Student: What surface does the binder cover on this target, a DUF4183 domain-containing protein from Bacillus?

Tutor: It lies across several strands and their neighboring loops. The structures and binding effects we discuss are all computed predictions, not experimental findings.

Student: The target sequence is: MALQLMKLALRVTPDVTVEPVSTKYFYVAPTDLDVAASPFAIDAGAFFNDSGNAVTLLDIPANSYVNLSINGVPQMNGMFSYLAGAAGTGNVTINLQPSDTPILAGTPIVLEPV

The starting antibody Fv, numbered sequentially along each chain, is: VH: QVQLVQSGAEVKKPGASVKVSCKASGYTFTHYAIHWVRQAPGQGLEWMGYIYADDGDTKYHQNFKDRVTMTRDTSISTAYMELSRLRSDDTAVYYCARLRDPPGIKSEFYYWGQGTTVTVSS VL: DIVMSQSPSSLSASVGDRVTITCKSSQSLSDNYGTNNFLAWYQQKPGKSPKLLIYWASYLQSGVPDRFSGSGSGTDFTLTISSLQPEDFATYYCQQFSNGYTFGQGTKLEIK

Heavy-chain Gly104 makes a backbone hydrogen bond with target Asp43. If you tried G104Y, what would you anticipate?

Tutor: A predicted decline. No reliable pose emerges, so contacts cannot explain it. The starting design remains the baseline.

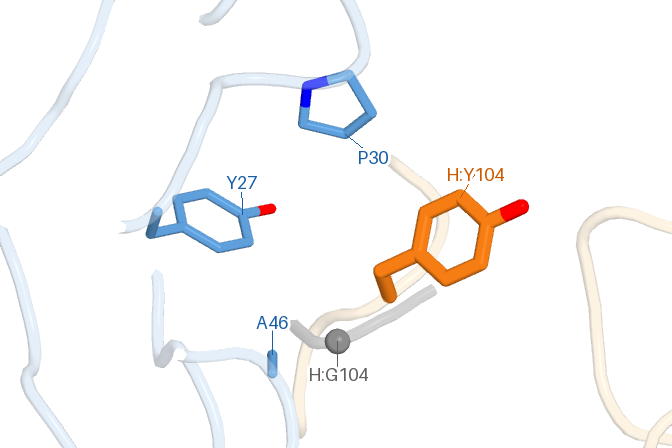
Heavy-chain G104Y, with the old side chain gray, the new one orange, and target Tyr27, Pro30 and Ala46 blue. These views use one predicted model apiece and draw its polar contacts as dashes; some don't hold up in repeat predictions, and the text doesn't count them.

Student: Heavy-chain Asp101 touches target Phe40, and heavy-chain Ile105 sits among target Tyr27, Leu33, Phe40 and Ile42. Would D101Q/I105L disrupt binding?

Tutor: No, it enhances predicted binding and becomes the baseline. Gln101 keeps Phe40 and hydrogen-bonds to the backbone of target Ala37, while Leu105 retains the hydrophobic neighbors except Leu33. Glutamine's side chain can donate a hydrogen bond where aspartate's cannot, which may help, but neither swap can be credited alone.

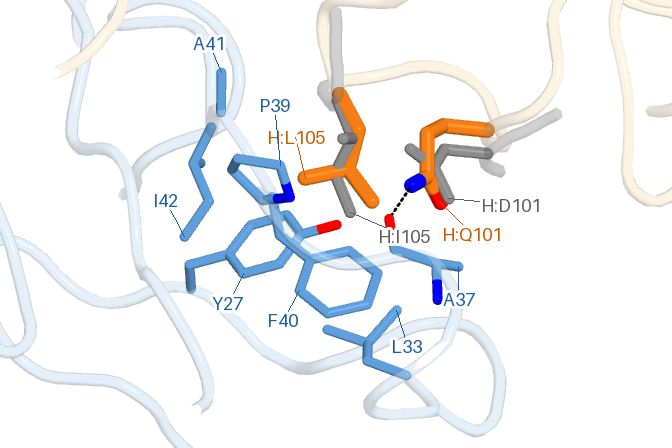
Heavy-chain D101Q/I105L with target Tyr27, Leu33, Ala37, Phe40 and Ile42.

Student: Light-chain Ser98 only grazes target Gly88 and Thr89. Is S98L affinity-enhancing, affinity-reducing or neutral?

Tutor: Affinity-enhancing in the model, so it is carried forward. Leu98 rests against target Leu83 and Thr89. Its longer, nonpolar side chain probably fills space that serine leaves open.

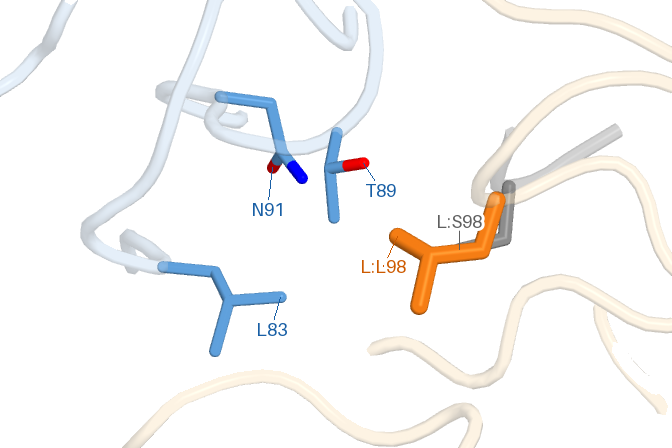
Light-chain S98L with target Leu83, Thr89 and Asn91.

Student: Heavy-chain Gly104 bonds to target Asp43, and light-chain Ser30 brushes target Leu83. Does G104Y/S30Y weaken binding?

Tutor: Yes, predicted binding falls sharply. Tyr104 keeps the backbone bond and reaches target Ala46, while Tyr30 still only brushes Leu83. Light-chain Leu98 loses target Leu83 and Thr89. Both candidates with Tyr104 fare worse, suggesting that the loop needs glycine's small size or flexibility, though S30Y may contribute.

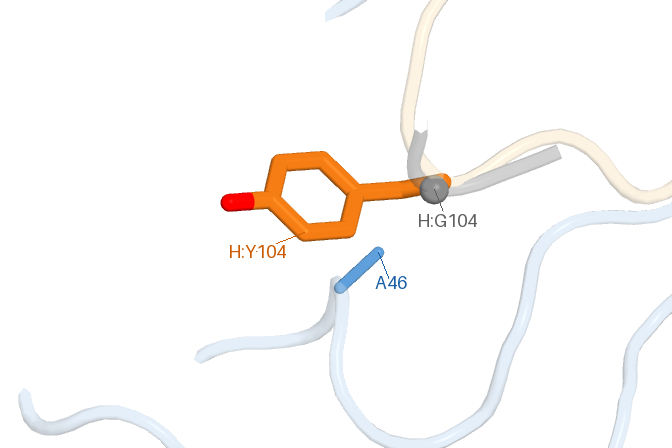
Heavy-chain G104Y with target Ala46.

Student: Light-chain Tyr33 meets target Ser81, and light-chain Trp56 covers target Pro39, Ala41 and Thr93. What would you expect from Y33V/W56V?

Tutor: Essentially no predicted change, so the baseline stays. Val33 hardly reaches Ser81, and Val56 keeps only Pro39. Heavy-chain Arg100 and Gln101 gain hydrogen bonds to the target backbone, which may offset the loss of the rings.

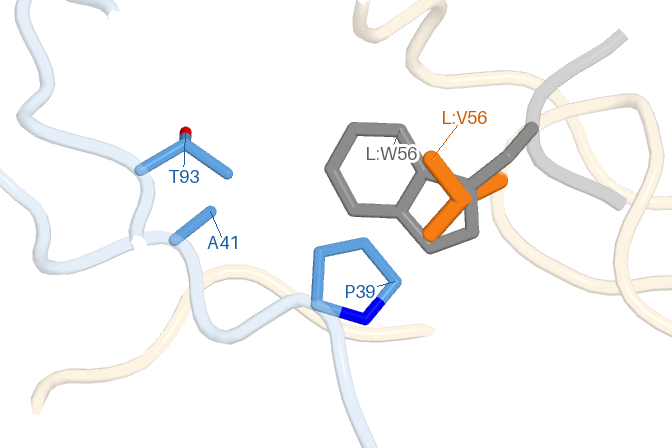
Light-chain W56V with target Pro39, Ala41 and Thr93.

Student: Heavy-chain Lys106 pairs backbones with target Ala41, forms a salt bridge with Asp43, bonds to the Gly88 backbone, and touches Thr89 and Asn91. Light-chain Tyr33 meets target Ser81. Would K106I/Y33K disrupt binding?

Tutor: No, modelled binding looks undisturbed, and the baseline stays. Ile106 keeps the Ala41 bond and packing against Asp43 and Asn91. Lys33 hydrogen-bonds to the backbones of target Asn77 and Phe80. Either the salt bridge is dispensable or those new bonds compensate; this candidate cannot tell us which.

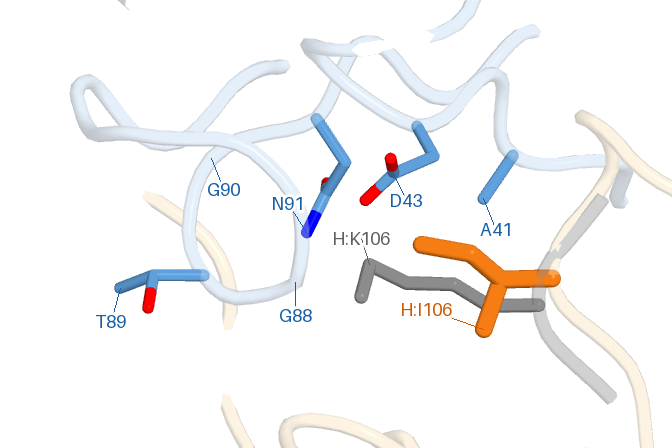
Heavy-chain K106I with target Ala41, Asp43, Gly88 and Asn91.

Student: Light-chain Leu98 lies against target Leu83 and Thr89. How would you classify L98W?

Tutor: Affinity-reducing, by prediction. Trp98 keeps Leu83 but loses Thr89, and light-chain Asn32 loses its backbone bond with target Tyr82. Since leucine beats both serine and tryptophan, the site seems to suit a medium-sized nonpolar group.

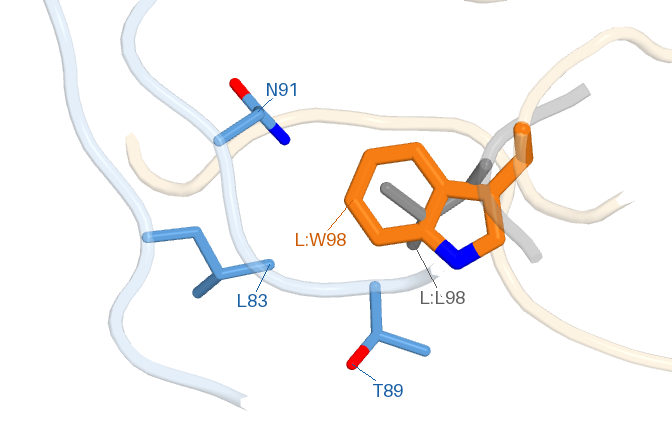
Light-chain L98W with target Leu83, Thr89 and Asn91.

Student: Heavy-chain Lys106 ties target Ala41 and Asp43 to the loop around Gly88. Does K106P weaken binding?

Tutor: Yes, it is predicted to. Pro106 still touches Ala41 and Asp43, but the hydrogen bonds and salt bridge disappear. Proline has no backbone amide hydrogen to donate, which probably breaks the pairing that isoleucine preserves.

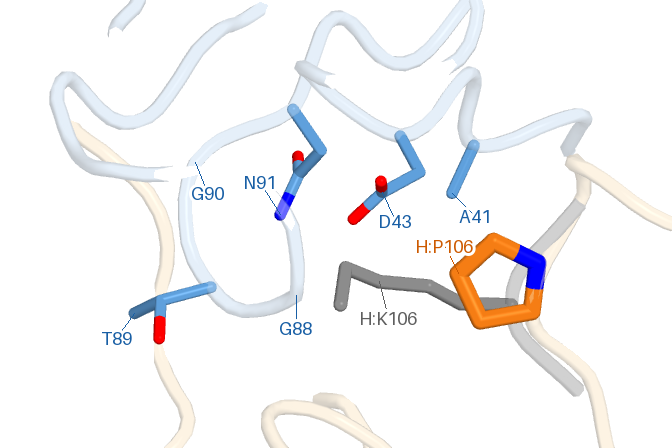
Heavy-chain K106P with target Ala41, Asp43, Gly88 and Asn91.

Student: Light-chain Phe38 rests on target Ala41 and Asn91. What would you anticipate from F38D?

Tutor: A large computed decline. Asp38 makes no lasting target contact, heavy-chain Lys106 loses target Thr89 and Asn91, and light-chain Asn32 loses its backbone bond to target Tyr82. A short, charged group probably leaves a gap and is costly to shield from water.

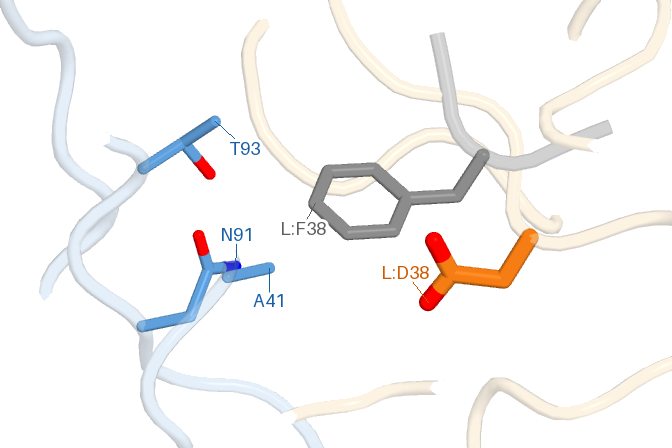
Light-chain F38D with target Ala41, Asn91 and Thr93.

Student: In the baseline, heavy-chain Leu105 leans on target Ile42. Would L105D disrupt binding?

Tutor: Yes, predicted binding suffers. Asp105 puts a negative charge near target Asp43, and the heavy-chain loop loses its hydrogen bonds to the backbones of target Ala37, Ala41 and Asp43. Repulsion and lost hydrophobic contact likely displace the loop.

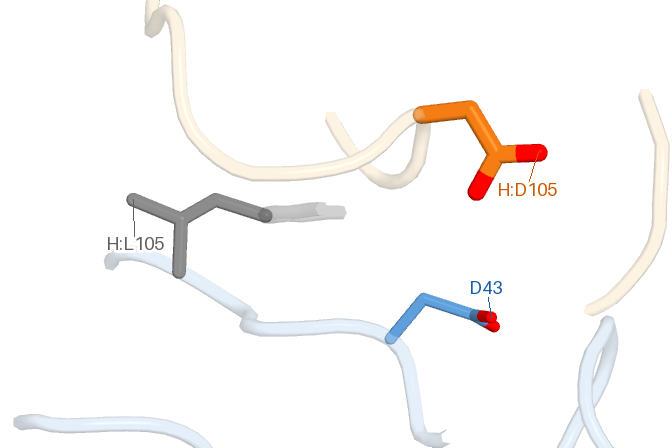
Heavy-chain L105D near target Asp43, with the old binder laid onto the new pose.

Student: Heavy-chain Leu105 touches target Ile42, while light-chain Asn99 hydrogen-bonds to target Thr89. How would you classify L105W/N99L?

Tutor: Affinity-reducing in the model. Trp105 bonds to target Tyr27 and contacts Pro30, Leu33 and Phe40, but leaves Ile42. Leu99 loses the Thr89 bond and only skims that loop. The lost polar contact may outweigh the new packing, though either swap could be responsible.

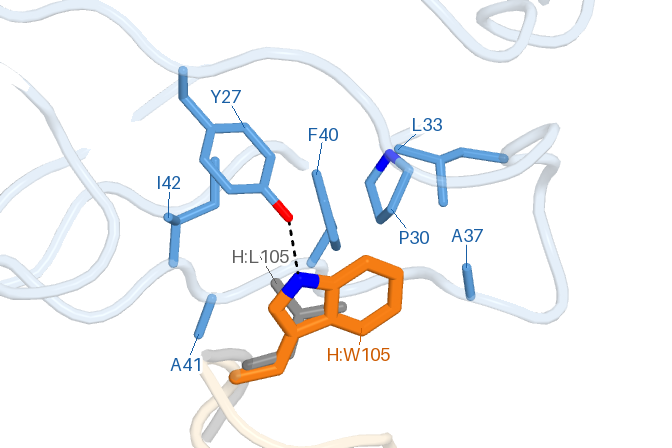
Heavy-chain L105W with target Tyr27, Pro30, Leu33, Phe40 and Ile42.

Student: Staying with heavy-chain Leu105 beside target Ile42, does L105F weaken binding?

Tutor: No, predicted binding looks unaffected, and leucine stays. Phe105 reaches target Tyr27, Pro30, Leu33, Phe40 and Ile42. This hydrophobic patch apparently accommodates a ring, but broader contact brings no clear gain.

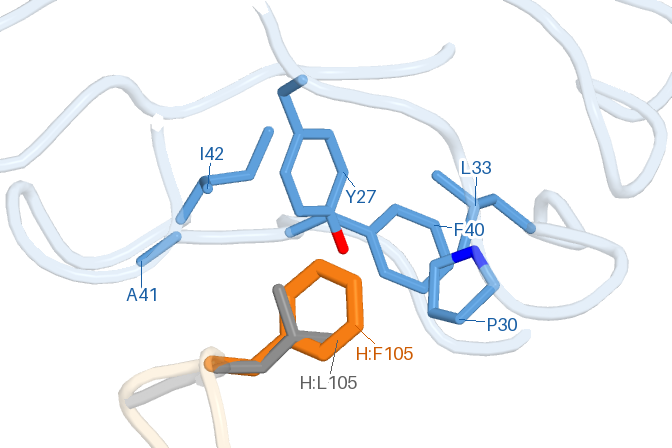
Heavy-chain L105F with target Tyr27, Pro30, Leu33, Phe40 and Ile42.

Student: Light-chain Tyr59 lies against target Pro39. If you tried Y59K, what would you expect?

Tutor: A predicted improvement, making this the baseline. Lys59 hydrogen-bonds to the backbone of target Ser38, and heavy-chain Gln101 regains contact with target Phe40. A long, flexible donor plausibly suits this target loop better than a ring does.

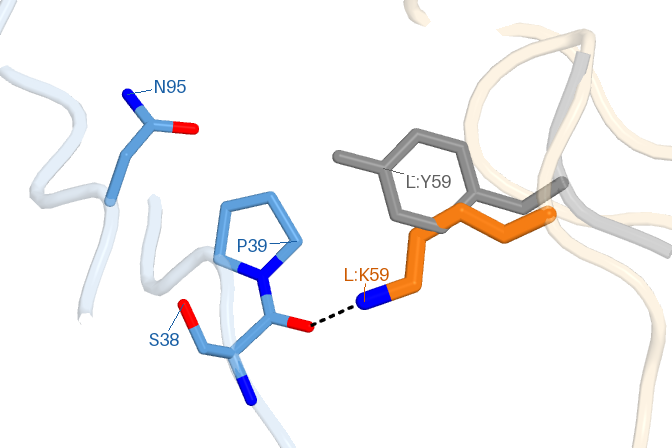
Light-chain Y59K with target Ser38, Pro39 and Asn95.

Student: Light-chain Lys59 and Asn99 bond to target Ser38 and Thr89, respectively. Would K59T/N99L disrupt binding?

Tutor: Yes, modelled binding weakens. Thr59 has no persistent target contact, and Leu99 touches target Gly88 without the Thr89 bond. Threonine is probably too short, and leucine's side chain cannot hydrogen-bond, but their effects are not separated.

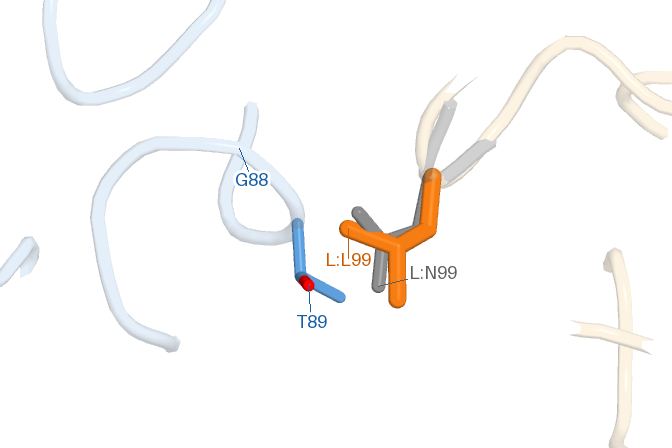
Light-chain N99L with target Gly88 and Thr89.

Student: Given that bond from light-chain Asn99 to target Thr89, how would you classify N99D?

Tutor: Neutral by prediction, so asparagine stays. Asp99 keeps the hydrogen bond and sits against Thr89. A similarly sized polar group seems able to do the same job despite its charge.

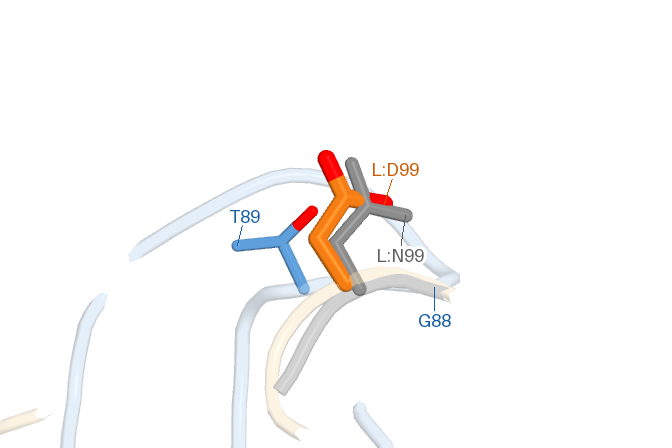
Light-chain N99D with target Gly88 and Thr89.

Student: Heavy-chain Lys106 still engages target Ala41, Asp43, Gly88, Thr89 and Asn91. Does K106T weaken binding?

Tutor: Yes, in the model it does. Thr106 keeps only the backbone bond to Ala41, and light-chain Lys59 and Asn99 lose their hydrogen bonds to the target. Backbone pairing alone thus seems insufficient. The side chain probably also needs to pack, as lysine and isoleucine do.

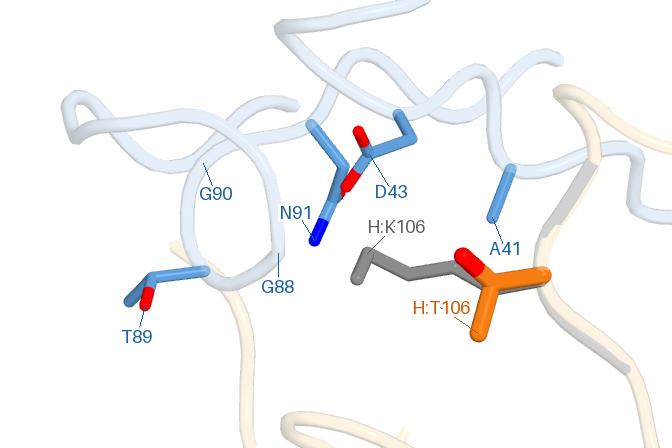
Heavy-chain K106T with target Ala41, Asp43, Thr89 and Asn91.

Student: Light-chain Phe38 covers target Ala41 and Asn91. What would you anticipate from F38T?

Tutor: A predicted decline. Thr38 has no stable hold on the target, while other contacts are unchanged. Because an uncharged replacement also loses ground, the ring's packing itself probably matters.

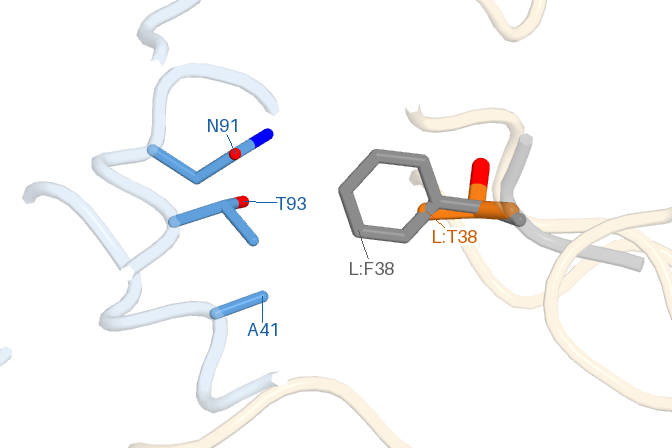
Light-chain F38T with target Ala41, Asn91 and Thr93.

Student: Which design comes out best overall?

Tutor: The one carrying heavy-chain D101Q/I105L and light-chain Y59K/S98L. It is predicted to bind far better than the start, with a confidently modelled interface.

Its sequence is: VH: QVQLVQSGAEVKKPGASVKVSCKASGYTFTHYAIHWVRQAPGQGLEWMGYIYADDGDTKYHQNFKDRVTMTRDTSISTAYMELSRLRSDDTAVYYCARLRQPPGLKSEFYYWGQGTTVTVSS VL: DIVMSQSPSSLSASVGDRVTITCKSSQSLSDNYGTNNFLAWYQQKPGKSPKLLIYWASKLQSGVPDRFSGSGSGTDFTLTISSLQPEDFATYYCQQFLNGYTFGQGTKLEIK

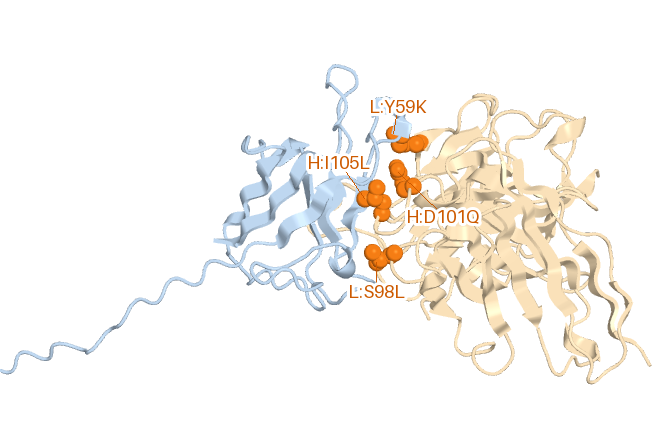
The whole final complex, with the target pale blue, the binder pale orange, and side chains that differ from the start as orange spheres.

Student: What does this target want from a binder?

Tutor: The predictions favor a heavy-chain loop that pairs its backbone with target Ala41 and Asp43. That loop does well with glycine at 104, leucine or phenylalanine at 105 against the hydrophobic patch, and lysine at 106, where isoleucine is tolerated alongside light-chain Y33K. Heavy-chain Gln101 adds a bond to target Ala37, though its benefit appears only together with Leu105.

On the light chain, they favor phenylalanine at 38 over target Ala41 and Asn91, a long donor at 59 for the target Ser38 backbone, a medium-sized hydrophobic group at 98 beside target Leu83, and probably asparagine or aspartate at 99 for target Thr89. The light-chain rings at 33 and 56 appear more replaceable.

They argue against tyrosine at heavy-chain 104, negative charge at heavy-chain 105, proline or threonine at heavy-chain 106, small polar groups at light-chain 38, and tryptophan at light-chain 98.